Antibody Fv designs against a Pseudomonas Mu-like prophage FluMu N-terminal domain-containing protein

Target sequence: MTKIRALRQFSHYHAGSFDQFEVRVVKDEYAEALIGMGLAEDVDADPILKPEPEPEPEPEPEPTTPVDLEKKGSKK

Starting Fv, numbered sequentially along each chain: VH: EVQLVESGGGLVQPGGSLRLSCAASGYDLNIYLVHWVRQAPGKGLEWVGMIVFERGSERFNPNFKDRFTISADTSKNTAYLQMNSLRAEDTAVYYCATDSEESPQFAYWGQGTLVTVSS VL: DIQMTQSPSSLSASVGDRVTITCKSSQSLYTSLFGKNVLAWYQQKPGKAPKLLIYWASTLQSGVPSRFSGSGSGTDFTLTISSLQPEDFATYYCQQLYSQPFTFGQGTKVEIK

Predicted complex (target, then binder):
Amino acid sequence: MTKIRALRQFSHYHAGSFDQFEVRVVKDEYAEALIGMGLAEDVDADPILKPEPEPEPEPEPEPTTPVDLEKKGSKK
Amino acid sequence: EVQLVESGGGLVQPGGSLRLSCAASGYDLNIYLVHWVRQAPGKGLEWVGMIVFERGSERFNPNFKDRFTISADTSKNTAYLQMNSLRAEDTAVYYCATDSEESPQFAYWGQGTLVTVSS
Amino acid sequence: DIQMTQSPSSLSASVGDRVTITCKSSQSLYTSLFGKNVLAWYQQKPGKAPKLLIYWASTLQSGVPSRFSGSGSGTDFTLTISSLQPEDFATYYCQQLYSQPFTFGQGTKVEIK
Repeated sequence: MTKIRALRQFSHYHAGSFDQFEVRVVKDEYAEALIGMGLAEDVDADPILKPEPEPEPEPEPEPTTPVDLEKKGSKK
Repeated sequence: EVQLVESGGGLVQPGGSLRLSCAASGYDLNIYLVHWVRQAPGKGLEWVGMIVFERGSERFNPNFKDRFTISADTSKNTAYLQMNSLRAEDTAVYYCATDSEESPQFAYWGQGTLVTVSS
Repeated sequence: DIQMTQSPSSLSASVGDRVTITCKSSQSLYTSLFGKNVLAWYQQKPGKAPKLLIYWASTLQSGVPSRFSGSGSGTDFTLTISSLQPEDFATYYCQQLYSQPFTFGQGTKVEIK
């Protein structure tokens, strides 16, 4: 099982639909396919592949979605 | 009415740098994958890399990783290709392209911008 | 990296001819996740950007004439033009998007005989 983050919205036969940036745990073979096609990234992989992007302002938020895996991705 | 417009191409000397832009209208690049592809004169197509706007995640064809970077400005709906340490073999037309909701294949392409690296 | 090999590199044909271009990949492009082969065909005319013709190996892009079709599975794929028209003289490329880096075939130039 691999925790992935979708890089854009898509749908497929076996897992239904993903919203952009939704995090979900999937079978390793599905993760490998999605990552290879550029549709997802491995959440626990090399941090350099993750953005530094959210130059997030610091504070705010909050929420925190608990880092715990696959809780709900947070789509808005 | 989706339009992608590349700009920033031109003549540059070897060892120089250049930044290309890909501006979109009619299409929100924040929710799609954005790719750069190049084509040397009289040659085939070569994938350079991609970026996901809001994450800033970039991926490259390994041939370019150390010299090129891809970035985005979400407020301007624009992607950038920064090219450093340019060589004559980097002479090409550079295209940006995006996927669509229907498939990951490159459904929309800009017209391209020519980069010429020559003394 | 997945290598993509097109055949022929060029061909000459007359208007009305049936044209077949093949594309072979160095490994299977089939993914059971989508039940599809992750291969695209593009048309490029001189001085223009490539235009998507076929995606998922056999699905015709909207607005593309029905004389174009894609077939094949696994490692062997074919683009067919059933009756060549004057506007079809161009260079055709296949591309795999099964895994990064996304590679193109070397192209097939279709010329008027």

All structures and binding effects here are computed predictions, not measurements.

1. The first design combines VH S57T with VL S32V/S99N/Q100L. VH S57 hydrogen-bonds to target E41, VL Q100 bonds to the backbone of target I35 and G36, and the two VL serines make only glancing contact. The predicted interface is about as stable as before, so the starting Fv remains the current lead. VH T57 keeps a hydroxyl and the E41 bond. VL L100 loses the I35 bond but retains the G36 one, which needs only main-chain atoms and may explain the tolerance.

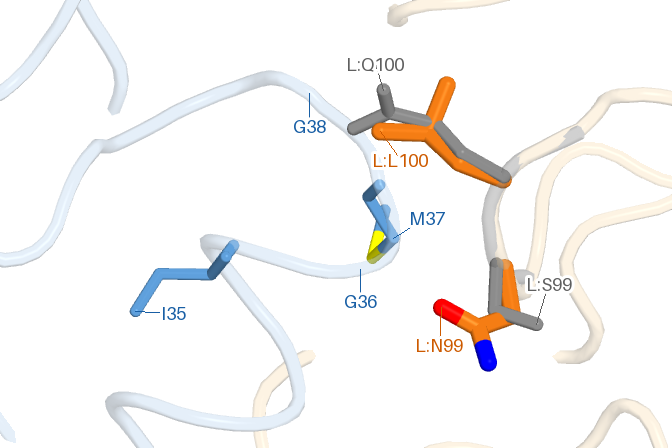
VL Q100L and S99N near target I35, G36 and M37, with old side chains gray, new ones orange and target residues blue. The close-ups each come from a single predicted structure, whose polar contacts are dashed; the description keeps to bonds found in a majority of the models.

2. Next come VH R55H and VL F34I/G35L/V38I. VH R55 forms a salt bridge with target E41 and lies against R5 and F21. VL F34 rests on target H12, L34, M37 and L39, VL V38 on M37, and VL G35 grazes Y13. The modelled binder ends up binding far worse. It has no reliable placement, so new contacts cannot be read. Losing both a salt bridge and a broad aromatic contact is a plausible cause.

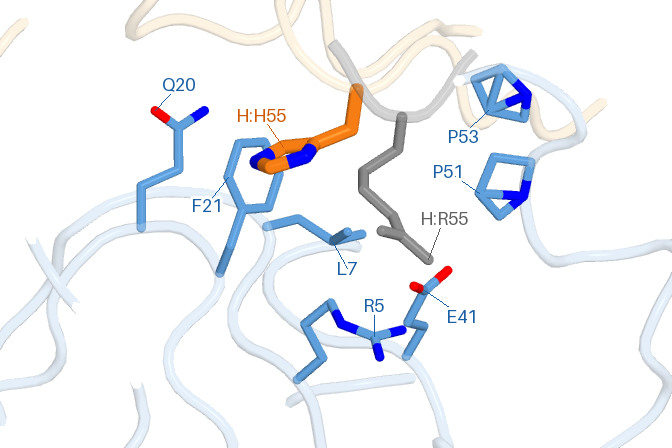
VH R55H, overlaid on the earlier pose, near target R5, F21 and E41.

3. This design makes VH I31D/S57I and VL L33I/K36E. VH I31 leans on target Q20, VH S57 bonds to E41, VL L33 contacts target H12, Y30 and L34, and VL K36 has no consistent partner. The predicted grip tightens, and this becomes the current lead. VL I33 keeps Y30 and L34 and adds a backbone bond to target A15, while VL E36 hydrogen-bonds to H12. Both new VH residues touch only lightly. That points toward the VL pair, perhaps because an acid suits histidine better than lysine does, but no replacement is isolated.

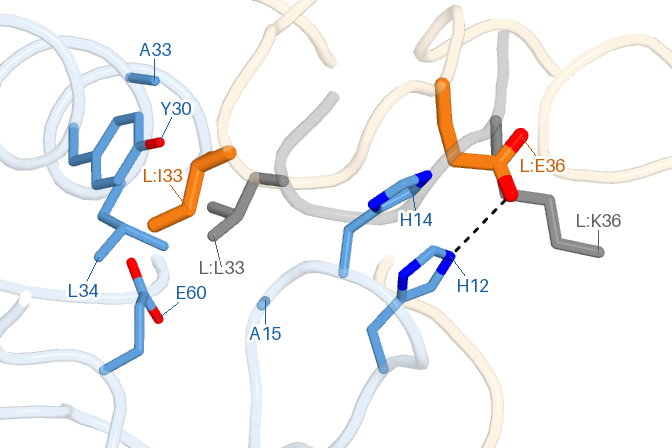
VL L33I and K36E beside target H12, A15, Y30 and L34.

4. Now take VH D31R/V52A/D99G with VL T31V. VH V52 sits on target L7 and F21, VH D99 pairs with R8, and VH D31 and VL T31 are peripheral. The set is expected to leave binding about as it is, and is not kept. VH A52 no longer reaches F21 and the salt bridge disappears, but VL V31 now meets target M37, and VH Y32 and L33 settle on R8 and L7. The added packing may offset the losses.

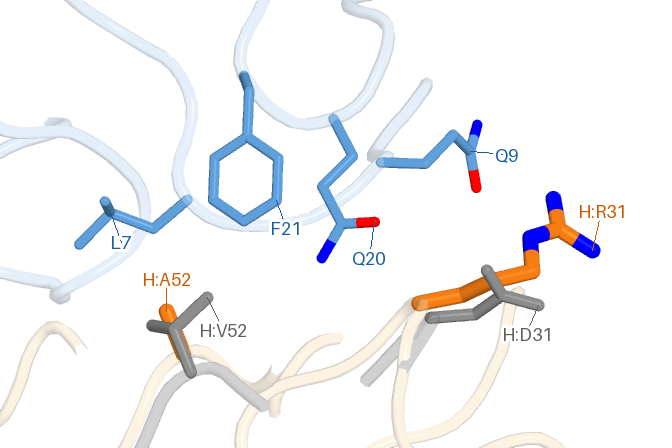
VH V52A and D31R near target L7, Q9, Q20 and F21.

5. In VL T31A/G35I, the old threonine brushes target A33 and M37, and the glycine brushes H14. The predicted verdict is an improved binder, which becomes the current lead. VL I35 supplies a side chain against target H14, and VL Y98 gains a backbone bond to M37, although VL E36 lets go of H12. VL A31 remains marginal. Covering the histidine ring may help, though the alanine could also contribute.

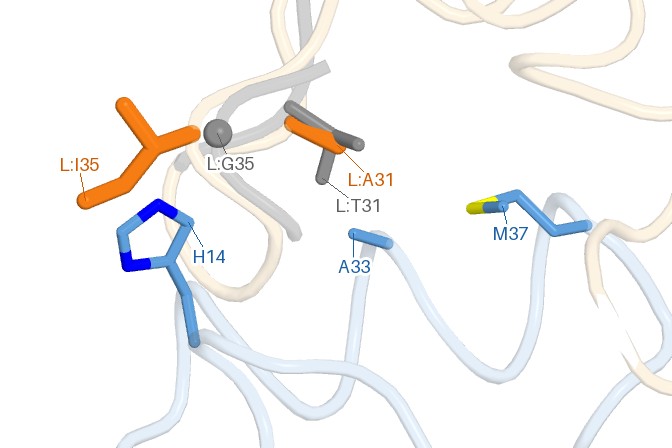
VL T31A and G35I with target H14, A33 and M37.

6. Here VH S100N accompanies VL F102S. The serine's backbone bonds to target R8, and the phenylalanine lies on M37. Relative to the current lead, predicted complex formation seems unaffected, so the lead stays. VH N100 keeps the bond, which needs no particular side chain. VL S102 leaves M37, and VL Y98 and Q100 lose bonds to target M37 and I35. VH R59 trades its E41 salt bridge for bonds to the target backbone at I35 and A40, possibly compensating.

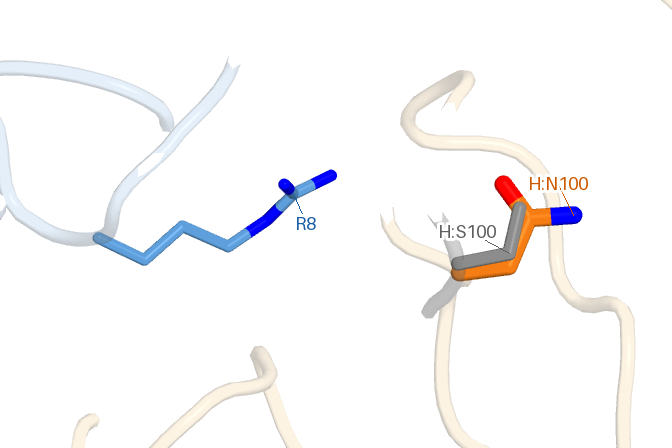
VH S100N next to target R8.

7. VH L33K and VL V38I replace residues resting on target R8 and M37, respectively. The predicted interface is far less stable, and the pair is dropped. VL I38 still meets M37, but VH K33 puts a positive charge beside R8, the Fv shifts, and VH M50 loses target G38. Repulsion is a likely contributor, since leucine can lie along an arginine without any charge penalty.

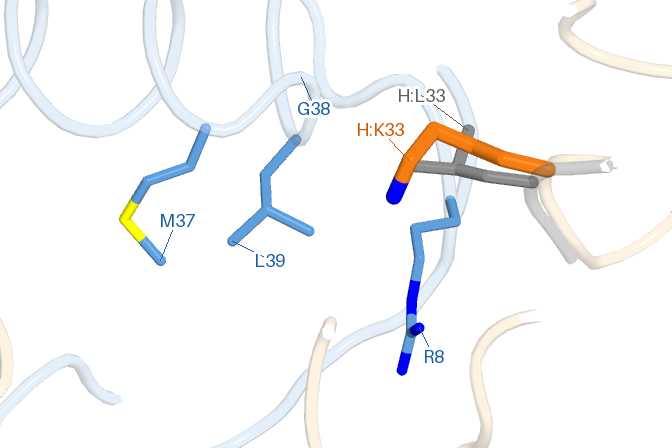
VH L33K near target R8, M37 and G38, with the old binder overlaid on the new pose.

8. The replacements are VL I33L/E36Y. The isoleucine contacts target A15, Y30 and L34, while the glutamate skims H12. In the model, the binder ends up binding far worse, so neither is kept. VL L33 has the same partners, VL Y36 lies against H12, and the bond from VL Y98 to target M37 goes. These contacts hardly explain so large a drop. The loop may prefer a beta-branched residue at 33, an acid at 36, or both.

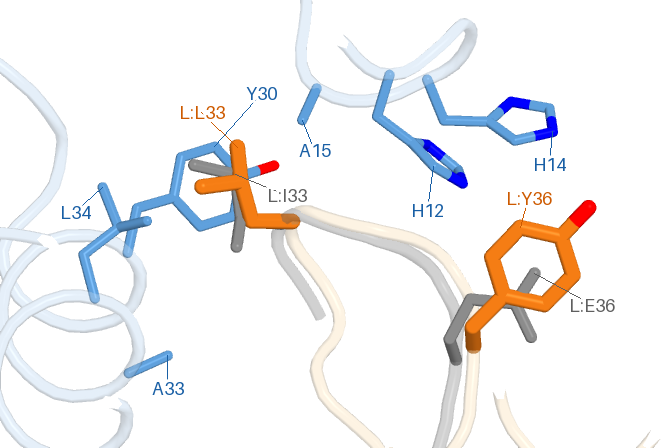
VL I33L and E36Y with target H12, A15, Y30 and L34.

9. VL L97F/Y98D alters a leucine that grazes target M37 and a tyrosine whose backbone bonds to it. The computed grip loosens, and the current lead stands. Both contacts survive, so they offer no explanation. A charge near the hydrophobic methionine, or altered packing inside the Fv, could be responsible.

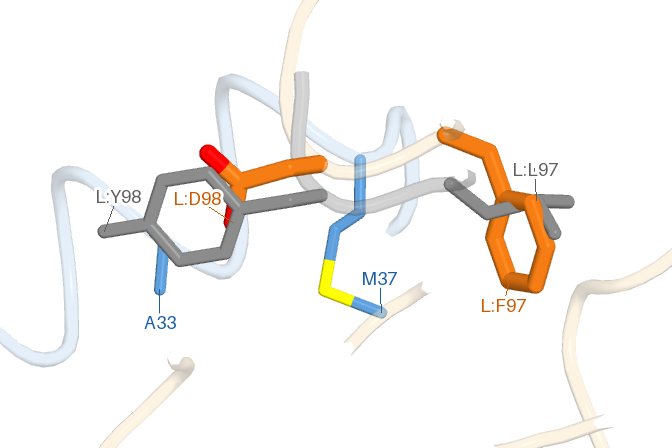
VL Y98D and L97F near target A33 and M37.

10. This design joins VH D31E to VL I33L/F34L/I35T. VH D31 is just within reach of target R8, VL I33 contacts A15, Y30 and L34, and VL I35 covers H14. VL F34 spans target F10, H12, A15, L34, M37 and L39. The combination is expected to weaken binding greatly and is set aside. VL L34 loses target A15, L34 and L39, and VL W56 and Y98 lose M37. New bonds from VL T35 to H14 and VL E36 to H12 do not rescue it. Leucine probably underfills the phenylalanine's site, though I33L is again a suspect.

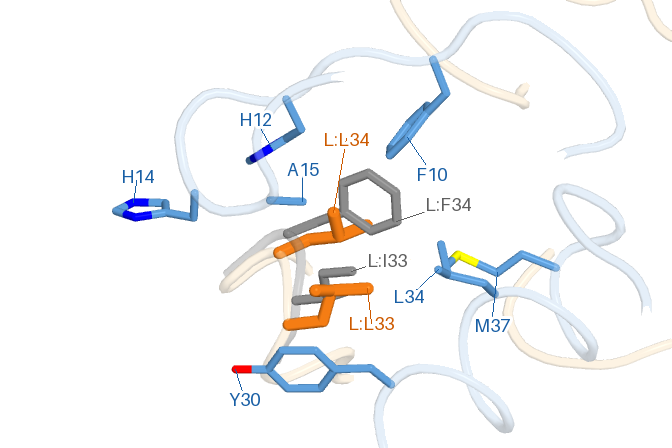
VL F34L and I33L among target F10, H12, A15, L34 and M37, with the old binder overlaid on the new pose.

11. VL I33M/I35S/E36L changes the residues on target A15, Y30 and L34, on H14, and at the edge of H12, respectively. The predicted verdict is an impaired binder, which is not carried forward. VL M33 additionally reaches target F18, and S35 and L36 meet the histidines, but VL F34 loses target L39 and VL W56 loses H12. The new side chains may be gaining contacts at the expense of their aromatic neighbours.

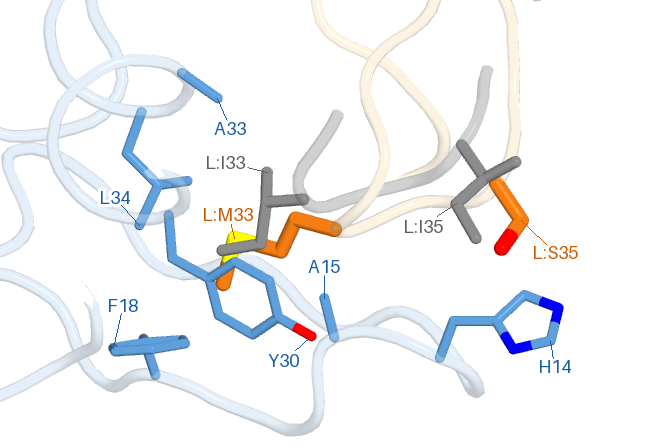
VL I33M and I35S near target H14, A15, F18, Y30 and L34.

12. Next are VH V52P/P104L and VL F34W. VH V52 contacts target L7 and F21, VH P104 contacts M37, and VL F34 occupies its hydrophobic site. Against the current lead, these seem to disfavor the modelled complex, and they are dropped. VL W34 keeps the same partners, but the Fv moves, VL W56 leaves target H12 and M37, and VH S100 loses its R8 bond. VH P52 gives up F21, and VH L104 gives up M37. The larger ring or the proline changes could be distorting the fit.

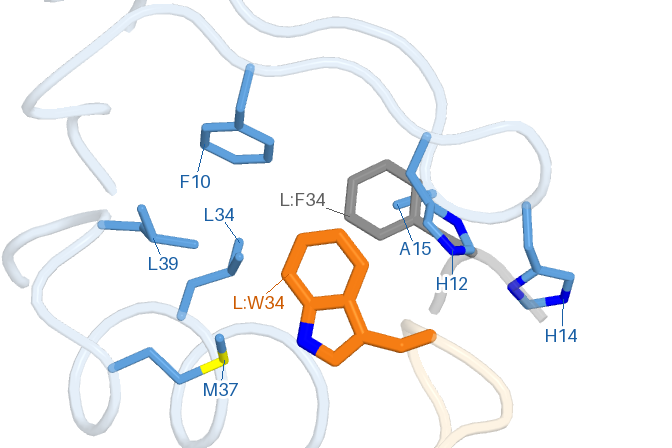
VL F34W among target F10, H12, A15, L34, M37 and L39.

13. With VH D99P/E102D and VL I35G, the affected residues are the salt-bridge partner of target R8, a glutamate with no steady partner, and the cover on H14. The predicted interface is less stable, so the lead is unchanged. VH P99 touches R8 without pairing charges, and VL G35 only skims H14. Glycine at VH 99 was tolerated in design 4, so the lost bridge may matter less than proline's rigidity or the exposed histidine.

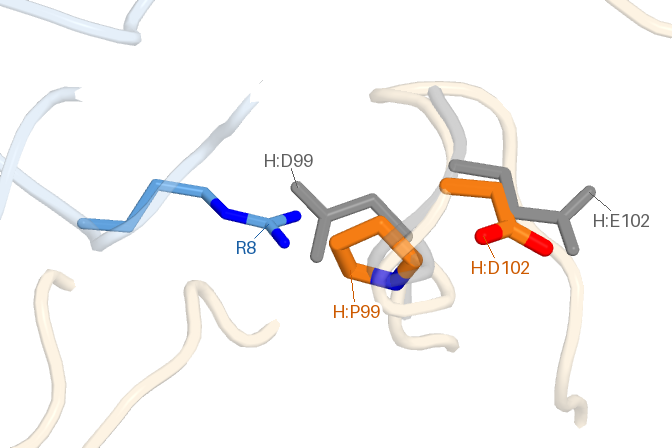
VH D99P and E102D near target R8.

14. VH D31N/L33K replaces an aspartate that brushes target R8 and a leucine that lies along it. The binder ends up with worse predicted binding and is not kept. VH N31 stays peripheral, while K33 meets target G38 and again brings like charges together. Both designs with this lysine fall behind, which supports repulsion without isolating it.

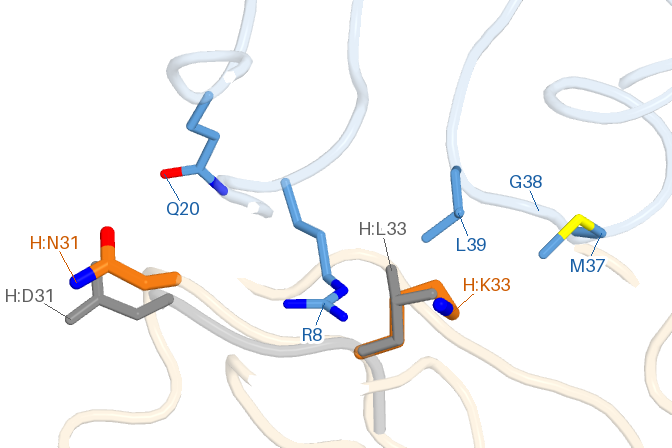
VH L33K and D31N near target R8, Q20 and G38, with the old binder overlaid on the new pose.

15. This design makes VH Y32G/Q105M and VL I35E. VH Y32 grazes target R8, VH Q105 has no lasting contact, and VL I35 rests on H14. The computed grip tightens, making this the current lead. VL E35 still lies against H14, and VL E36 recovers its hydrogen bond and packing with H12. Glutamates may suit these histidines by offering both a carbon stem and a hydrogen-bond acceptor. VH G32 and M105 add no contact, though they could act through loop shape.

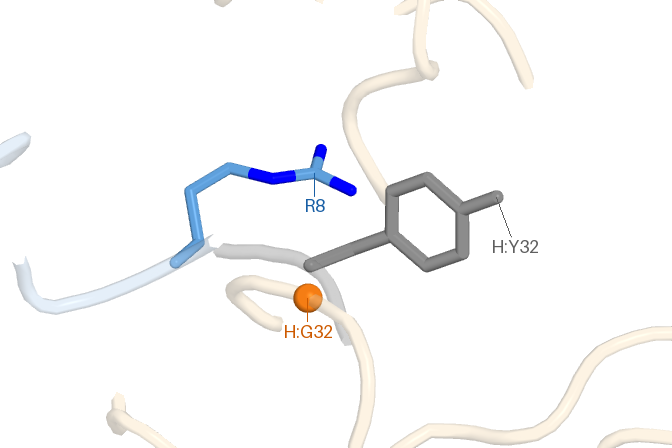
VH Y32G beside target R8.

16. In VH L29I/D99F with VL V38A/S99N, VH D99 pairs with target R8 and VL V38 sits on M37. VL S99 brushes G36, and VH L29 has no steady partner. The set is expected to weaken binding and is dropped. VH F99 contacts R8 without a salt bridge, and VL A38 scarcely reaches M37. Those losses plausibly outweigh a regained bridge from VH R55 to target E41.

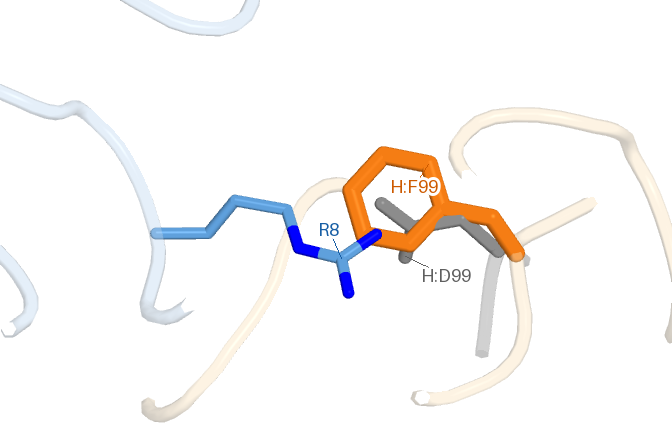
VH D99F against target R8.

17. In VH D31L/I57H/D99E, D31 has a backbone bond to target R8, I57 skims L7 and E41, and D99 holds the R8 salt bridge. The predicted verdict is a roughly equivalent binder, so the current lead stays. VH E99 preserves the bridge, while L31 and H57 touch only lightly. A new backbone bond from VH S103 to R8 may make up for the one lost at VH 31.

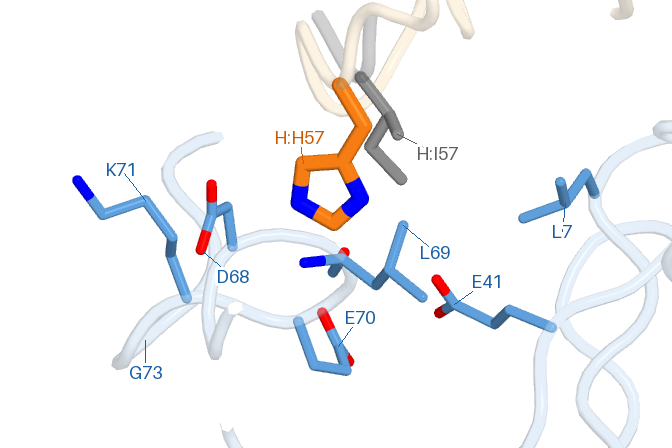
VH I57H near target L7 and E41.

The best overall is design 15, predicted to bind far better than the start, with a confidently modelled interface. It carries VH I31D/Y32G/S57I/Q105M and VL T31A/L33I/G35E/K36E.

Final sequence: VH: EVQLVESGGGLVQPGGSLRLSCAASGYDLNDGLVHWVRQAPGKGLEWVGMIVFERGIERFNPNFKDRFTISADTSKNTAYLQMNSLRAEDTAVYYCATDSEESPMFAYWGQGTLVTVSS VL: DIQMTQSPSSLSASVGDRVTITCKSSQSLYASIFEENVLAWYQQKPGKAPKLLIYWASTLQSGVPSRFSGSGSGTDFTLTISSLQPEDFATYYCQQLYSQPFTFGQGTKVEIK

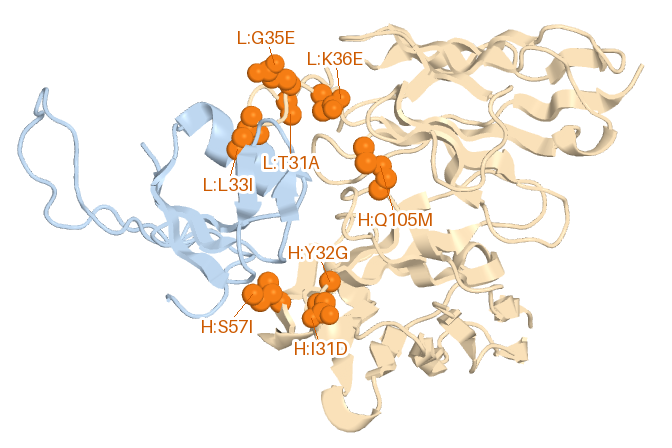
The final complex, with the target pale blue, the binder pale orange and side chains that differ from the start as orange spheres.

The predictions favor a close hydrophobic fit from VL, with the caveat that every design changes several positions together. Keep phenylalanine at VL 34 for the patch around target F10, L34, M37 and L39, isoleucine at VL 33 against A15 and Y30, and valine at VL 38 on M37. Every design replacing one of these fares worse. VL W56 and the backbone bonds from VL Y98 and Q100 complete the hold around target G36 and M37. Glutamates at VL 35 and 36 appear to suit target H14 and H12.

On VH, the models favor uncharged leucine at 33 alongside target R8, with an acid at 99 to pair with it, although glycine there is tolerated in one combination. VH V52 and R55 cover target F21, and VH R59 pairs with E41, while VH 31 and 57 accept varied side chains. Avoid lysine at VH 33, and be wary of proline or phenylalanine at VH 99 and of added contacts that come at the cost of the hold on target M37.